Antibody substitutions against DnaJ homolog subfamily C member 17

The starting design is an antibody Fv that sits on a mostly helical surface of its target, DnaJ homolog subfamily C member 17. All structures and effects on binding here are a model's best guesses, computed rather than measured.

Target: MAVTKELLQMDLYGLLGIEEKAADKEVKKAYRQKALSCHPDKNPDNPRAAELFHQLSQALEVLTDAAARAAYDKVRKAKKQAAERTQKLDEKRKKVKLDLEARERQAQAQESEEEEESRSTRTLEQEVAEP

Starting design: VH: QVQLVQSGAEVKKPGASVKVSCKAFGYTFLFHDMHWVRQAPGQGLEWVGWIILFFGFTRYAQKFQGRVTMTRDTSISTAYMELSRLRSDDTAVYYCARENGYDGKDGLDYWGQGTMVTVSS VL: DIQMTQSPSSVSASVGDRVTIACQASQSIYNYLNWYQQRPGKAPQLLIYKASSLASGVPSRFSGSGSGTDFTLTINSLQPEDFATYYCQQDLSYPETFGGGTKLEIK

The predicted pose of the binder on its target:
């Protein structure tokens, strides 16, 4: 298996600073540019640079191998679709919460007005379509 | 000046292997990737593959996958291409060619003189 | 694989002529197109990279144009040393591929 679970969790396109549609030449060029900046010869005894260098090399290996790239892209697409579904559900949940809170505030305001009895008030309900 | 000097002509029998060398002069060897391109007699140019000399990563054209190996010896600024299980249709001139560097330039800007590999029974 | 098609396969011309050579890719290669000149018995030499950029030391009578799928090499005021075979090459996607060549012959 050319692509590990650890690699599938990484954003290889973001690591190289390239788009998902990047062609093989673009992947190779991005690798060369970034690998020079963290090369062990220029960054001796720097564990952070060494780890980045290793990660860049893995990105090159995966993204310039047609089978490995296809497997990576399939998982990446599935993760994006799952995240989009979760966001839509969270937005629906937030909207229900806000609607319930607004109804509770309206009910409390009406109870306070009835308790005072000092004057009649009209409740302006319903937003009107305004800009 | 930049120069790529290749090993001499080879005559091989079908089934044998050949290893062609390409020694680089006049530039920083590891900063430029190396390509190999072949040309059968009277024919056009055919890309064999490349090696990122700094790390030894390779990519080969599918038709050579499993028969070609590209390597280098960084201590003597030399790239190698080995082609195994030779066939008569592998008869060609084999070129090494330097990929243009990081300077916003591109293309294969310097080529070796070529190595004729003849495969005949 | 991206197929590269050159036309014509050969052309006869005289010194001083203007010659154009066409190269077509089977899918968009943006500007990732290089041109090479190969004189008989010699290695290829880079003329043009990135569709239109002149390589170092190449005379200004050579020019390249195009993007996407259709590309042209132009030689203005043909000189005796320009009689050679010309190849286009895409280097966007692997395998990198060359056109079939255009042989420029003296009339």

Numbering is sequential along each chain. Antibody residues are marked heavy or light, and unmarked residues belong to the target. Heavy Asp33 and heavy Glu99 form salt bridges with Lys28 and Arg32, while heavy Asp106 and light Asp91 pair with Lys25. Hydrophobic side chains of CDR-H2 lie across Tyr31, Ala35, Phe53 and Leu60, and CDR-L3 runs alongside Ala23 to Lys25. Each mutant is made from the baseline, the best design so far, and compared with it.

1. Light Ser93 only grazes Ala23 and Asp24. What does light S93N do? The mutant outperforms the starting design in silico and becomes the baseline. Asparagine rests against Asp24 and hydrogen bonds to its backbone, probably because the longer side chain spans a gap that serine cannot.

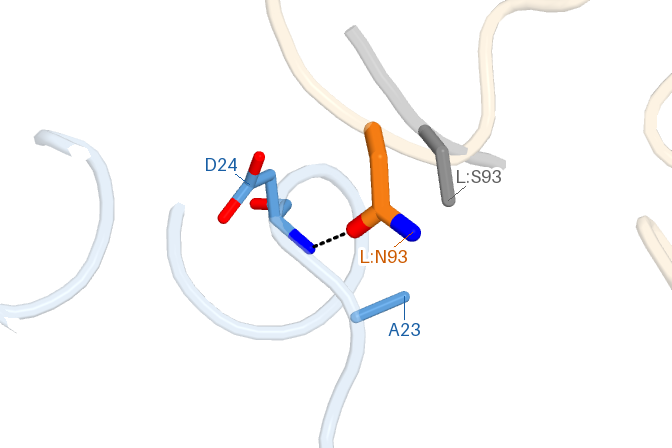
Light S93N beside Ala23 and Asp24, with the old side chain gray, the new one orange and target residues blue. These views use one predicted model apiece and draw its polar contacts as dashes; the text counts only contacts that most of the models share.

2. Light Leu92 leans on Ala23, and its backbone hydrogen bonds with those of Asp24 and Lys25. How does light L92D fare? It is predicted to bind worse and is dropped. The Ala23 contact and the Lys25 bond disappear, as does the bond from light Asn93 to the Asp24 backbone. Leucine may help seat this loop against the target.

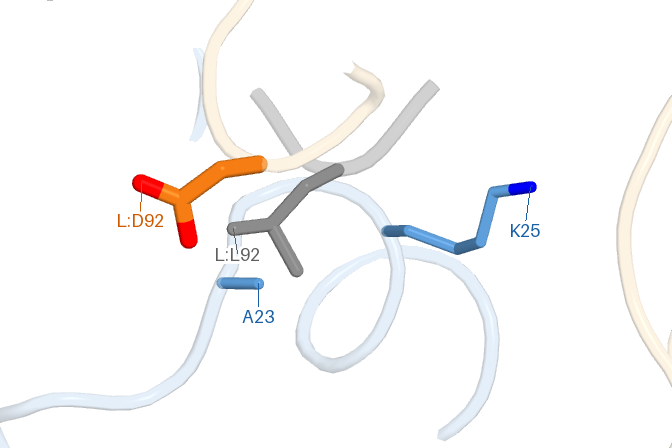
Light L92D with target Ala23 and Lys25.

3. Light Tyr32 lies against Lys25. What follows from light Y32L? The predicted effect is negative, so tyrosine stays. Leucine scarcely reaches Lys25 and apparently offers nothing in exchange for the lost contact.

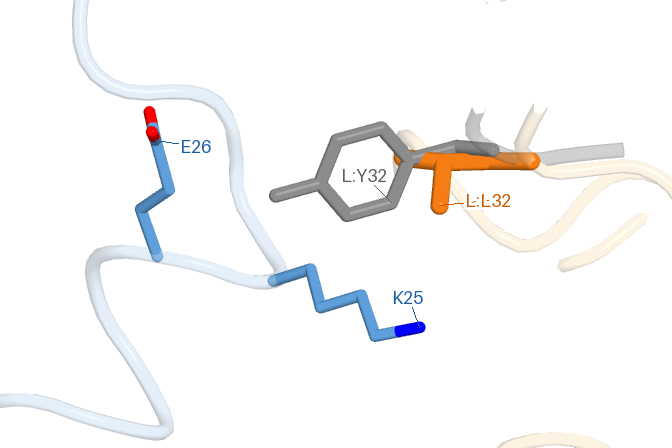
Light Y32L near target Lys25 and Glu26.

4. Heavy Asp33 rests on Lys28 and forms salt bridges with it and Arg32. What happens with the amide counterpart, heavy D33N? The calculation strongly disfavors it, and the baseline stands. The mutant cannot be placed reliably on the target, so its contacts are unknown. Since asparagine is nearly the same size, the missing charge is the likely cause.

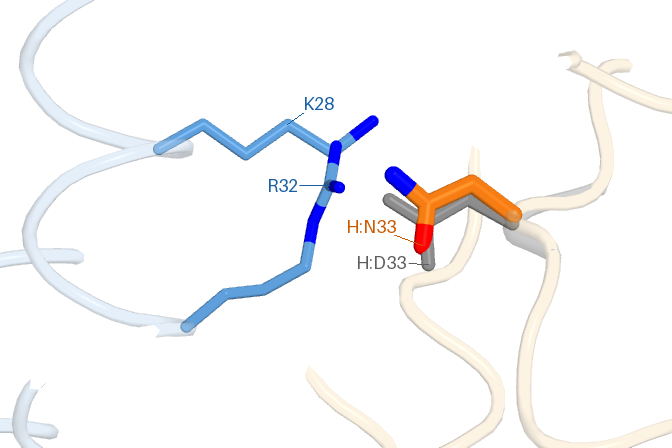
Heavy D33N, laid onto the earlier design's pose, with target Lys28 and Arg32.

5. Heavy Phe31 has no consistent contact with the target. Does heavy F31D matter? The substitution is predicted to be helpful and is carried forward. Aspartate just brushes Arg32, heavy Tyr102 now rests on that arginine, and heavy Phe57 leaves Ser57. Extra negative charge near a basic surface may help, although no new salt bridge appears.

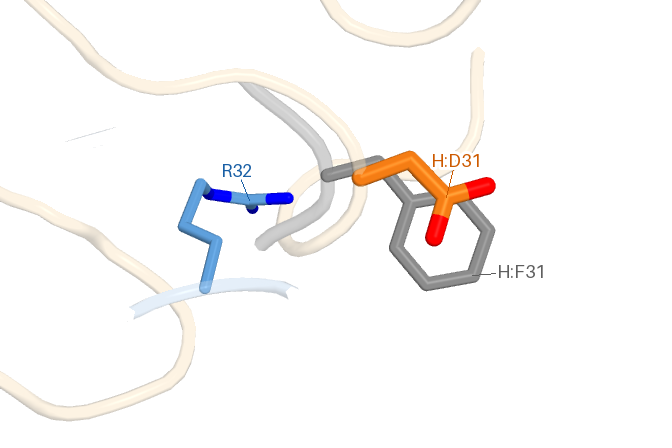
Heavy F31D beside target Arg32.

6. Heavy Ile52 nestles against Lys28, Tyr31 and Arg32. How does an acid do there, in heavy I52E? It underperforms by a wide margin in silico and is discarded. No dependable arrangement of the complex emerges. Despite its basic neighbors, this position probably needs a nonpolar surface to meet the tyrosine ring and the hydrocarbon stems of lysine and arginine.

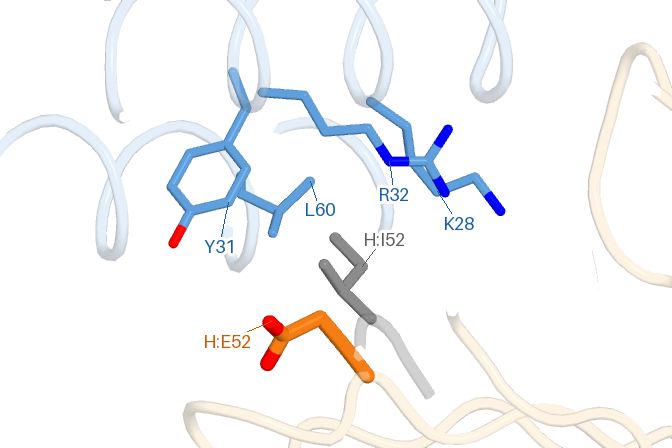
Heavy I52E among target Lys28, Tyr31, Arg32 and Leu60.

7. Light Asn93 touches Asp24 and bonds to its backbone. What is the effect of light N93D? The mutant is predicted to bind far worse, so asparagine remains. The backbone bond survives in the model, but a carboxylate now sits close to that of Asp24, which suggests repulsion.

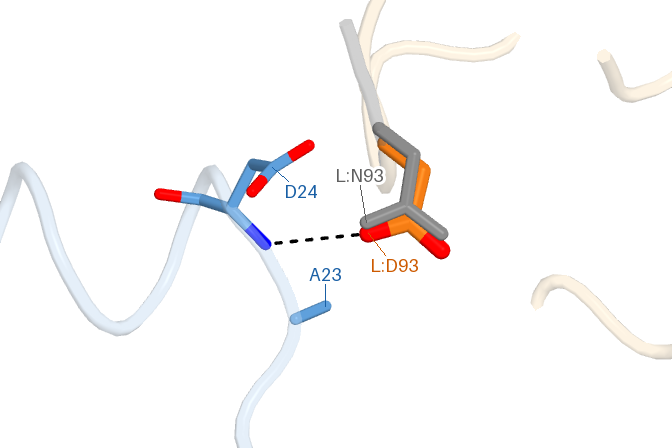
Light N93D with target Ala23 and Asp24.

8. Light Tyr32 still lies against Lys25. What does light Y32D bring? The calculation favors it, and it joins the baseline. Aspartate keeps the contact with Lys25 and adds a salt bridge. Together with the leucine result, this suggests that engaging the lysine matters more than having a ring.

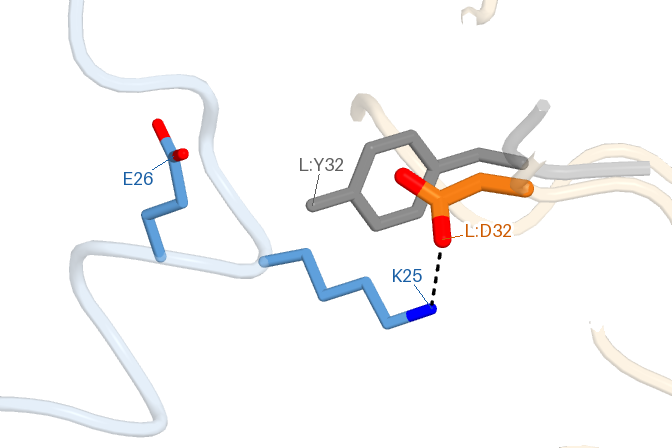
Light Y32D near target Lys25 and Glu26.

9. Light Tyr94 contacts Asp24 and Thr64, and its backbone bonds to Asp24. How does light Y94L compare? The predicted effect is neutral, and the baseline is unchanged. Leucine loses Thr64 but keeps the interactions with Asp24, which apparently need no aromatic side chain.

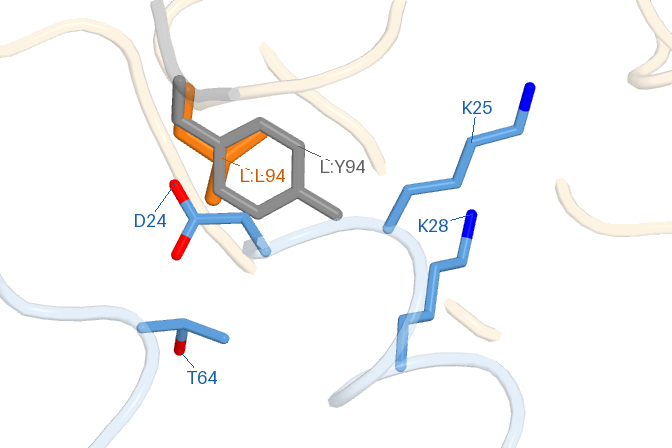
Light Y94L with target Asp24, Lys25, Lys28 and Thr64.

10. Light Leu92 meets Ala23 and pairs its backbone with Asp24 and Lys25. What about a larger hydrophobic residue, light L92F? It is predicted to be harmful and is not kept. Phenylalanine still meets Ala23, but the Lys25 bond goes, and light Asn93 trades the backbone of Asp24 for its side chain. As with aspartate, the loop's backbone pairing seems to be disturbed.

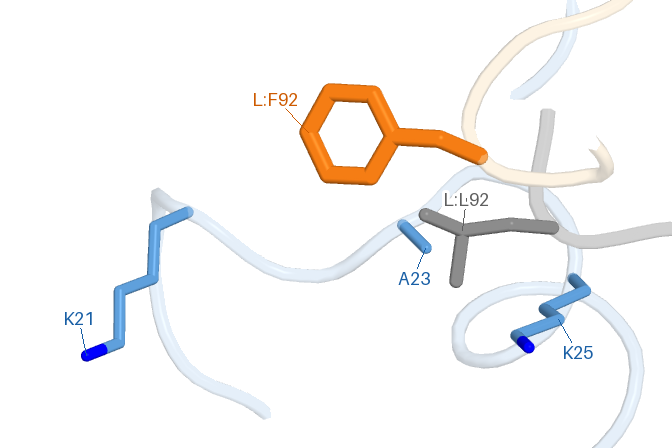
Light L92F beside target Lys21, Ala23 and Lys25.

11. Heavy Tyr102 makes only glancing contact with Arg32 in this baseline. What comes of removing its hydroxyl with heavy Y102F? The mutant performs about equally in silico, and tyrosine stays. Phenylalanine has no lasting contact with the target, but there was presumably little to lose.

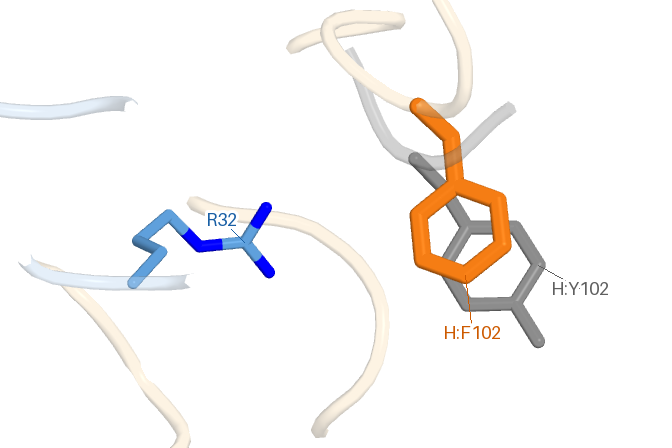
Heavy Y102F near target Arg32.

12. Heavy Phe57 covers Ser57 and Leu60. How does heavy F57I fare? It is predicted to bind about as well and is not adopted. Isoleucine touches Tyr31 and Leu60, so either hydrophobic shape seems to serve this patch.

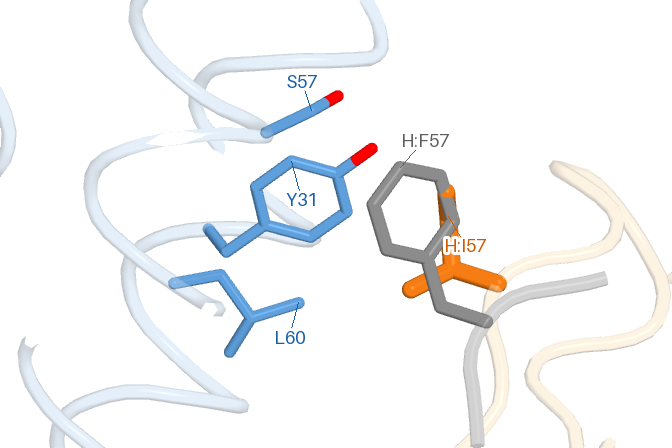
Heavy F57I with target Tyr31, Ser57 and Leu60.

13. Light Asp91 forms a salt bridge with Lys25. What happens when light D91N removes the charge? The substitution is predicted to be harmless, though with no gain the baseline stands. Asparagine hardly contacts Lys25. Light Asp32 and heavy Asp106 also pair with that lysine, which may make this bridge dispensable.

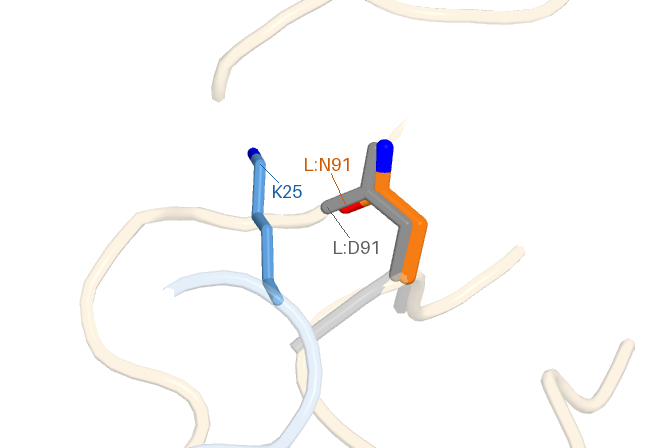
Light D91N beside target Lys25.

14. Heavy His35 only skims Lys28. What does heavy H35D do? The calculation is indifferent, and histidine is retained. Aspartate finds no regular partner on the target, perhaps because it is too short to reach the lysine.

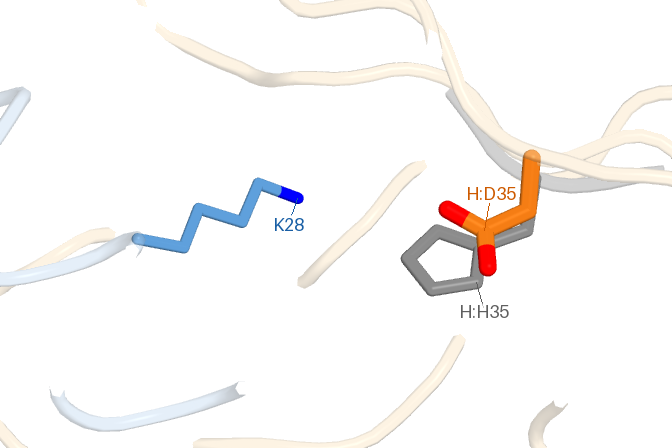
Heavy H35D near target Lys28.

15. Heavy Phe55 spreads over Tyr31, Ala35, Leu36, His39 and Phe53. What follows when heavy F55A trims it to a methyl group? The mutant outperforms the baseline in silico and replaces it. Alanine touches only Tyr31, but neighboring heavy Phe54 gains contact with Arg32 and Ala35, and its backbone bonds to His39. Removing one ring plausibly lets the other settle closer to the helix.

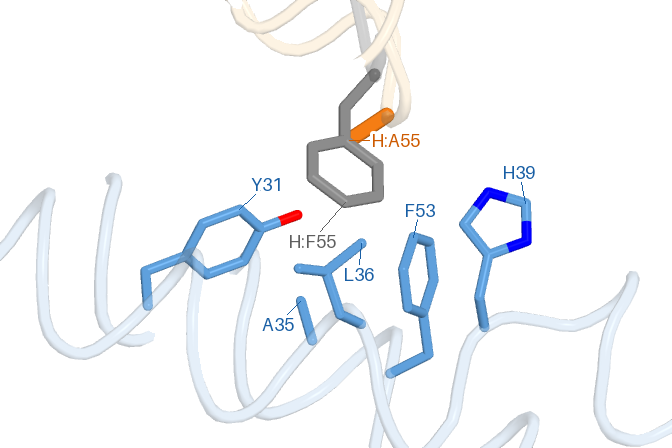
Heavy F55A among target Tyr31, Ala35, Leu36, His39 and Phe53.

16. Heavy Tyr102 now lies on Arg32 and Leu36. How does heavy Y102F fare in this setting? Predicted binding is again about the same, and tyrosine remains. Phenylalanine loses those contacts, while the backbone of heavy Asp31 gains a hydrogen bond to Arg32 that may compensate.

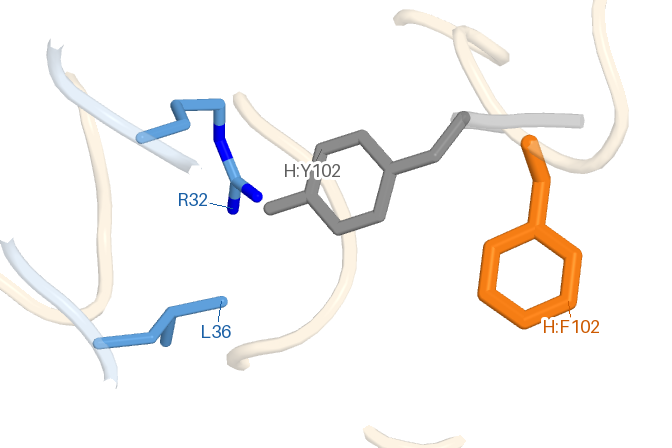
Heavy Y102F with target Arg32 and Leu36.

17. Heavy Arg59 rests on Thr64 and hydrogen bonds to it and to the Glu61 backbone. What is the effect of heavy R59Y? The calculation favors neither version, so arginine is kept. Tyrosine retains the Thr64 contact without the hydrogen bonds. Light Tyr94 gains contact with Lys28, and light Leu92 loses its backbone bond with Asp24. The contacts do not clearly explain the tie.

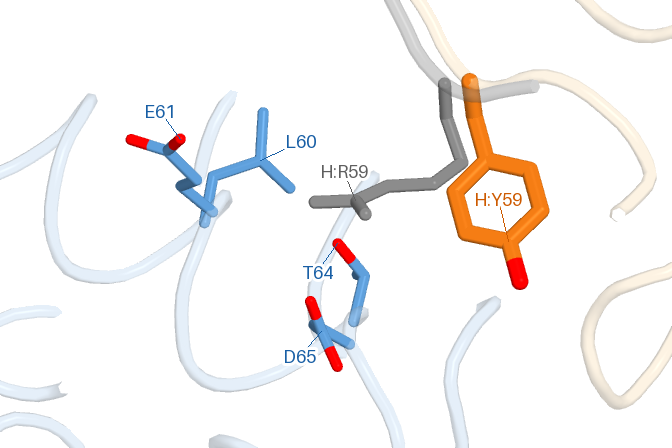
Heavy R59Y near target Leu60, Glu61, Thr64 and Asp65.

The best design is mutant 15, which carries heavy F31D/F55A and light Y32D/S93N. It is predicted to bind far better than the starting design, and its interface is modelled with confidence.

Final design: VH: QVQLVQSGAEVKKPGASVKVSCKAFGYTFLDHDMHWVRQAPGQGLEWVGWIILFAGFTRYAQKFQGRVTMTRDTSISTAYMELSRLRSDDTAVYYCARENGYDGKDGLDYWGQGTMVTVSS VL: DIQMTQSPSSVSASVGDRVTIACQASQSIYNDLNWYQQRPGKAPQLLIYKASSLASGVPSRFSGSGSGTDFTLTINSLQPEDFATYYCQQDLNYPETFGGGTKLEIK

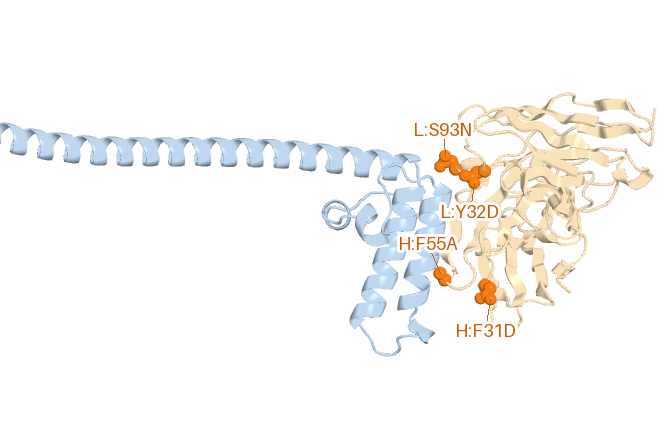
The whole final complex, with the target pale blue, the antibody pale orange and side chains that differ from the start as orange spheres.

Against this target, the predictions favor acids facing the basic stretch of Lys25, Lys28 and Arg32. Heavy Asp33 has the strongest support, and heavy Glu99 shares its partners but is untested. At Lys25, light Asp32 is preferred to tyrosine or leucine, and with it present the charge of light Asp91 appears optional. Heavy Asp31 is favored at the edge of this stretch.

The predictions also favor nonpolar packing around Tyr31 and Leu60: isoleucine at heavy 52, a small residue at heavy 55 beside heavy Phe54, and either phenylalanine or isoleucine at heavy 57. Along Ala23 to Lys25 they favor light Leu92 and a neutral amide at light 93, which together maintain hydrogen bonds to the target's backbone. Light 94 and heavy 35, 59 and 102 tolerate the substitutions tried. The changes to avoid, by these predictions, are neutralizing heavy Asp33, putting an acid at heavy 52 or at light 93 next to Asp24, and replacing light Leu92 with an acid or a bulky ring.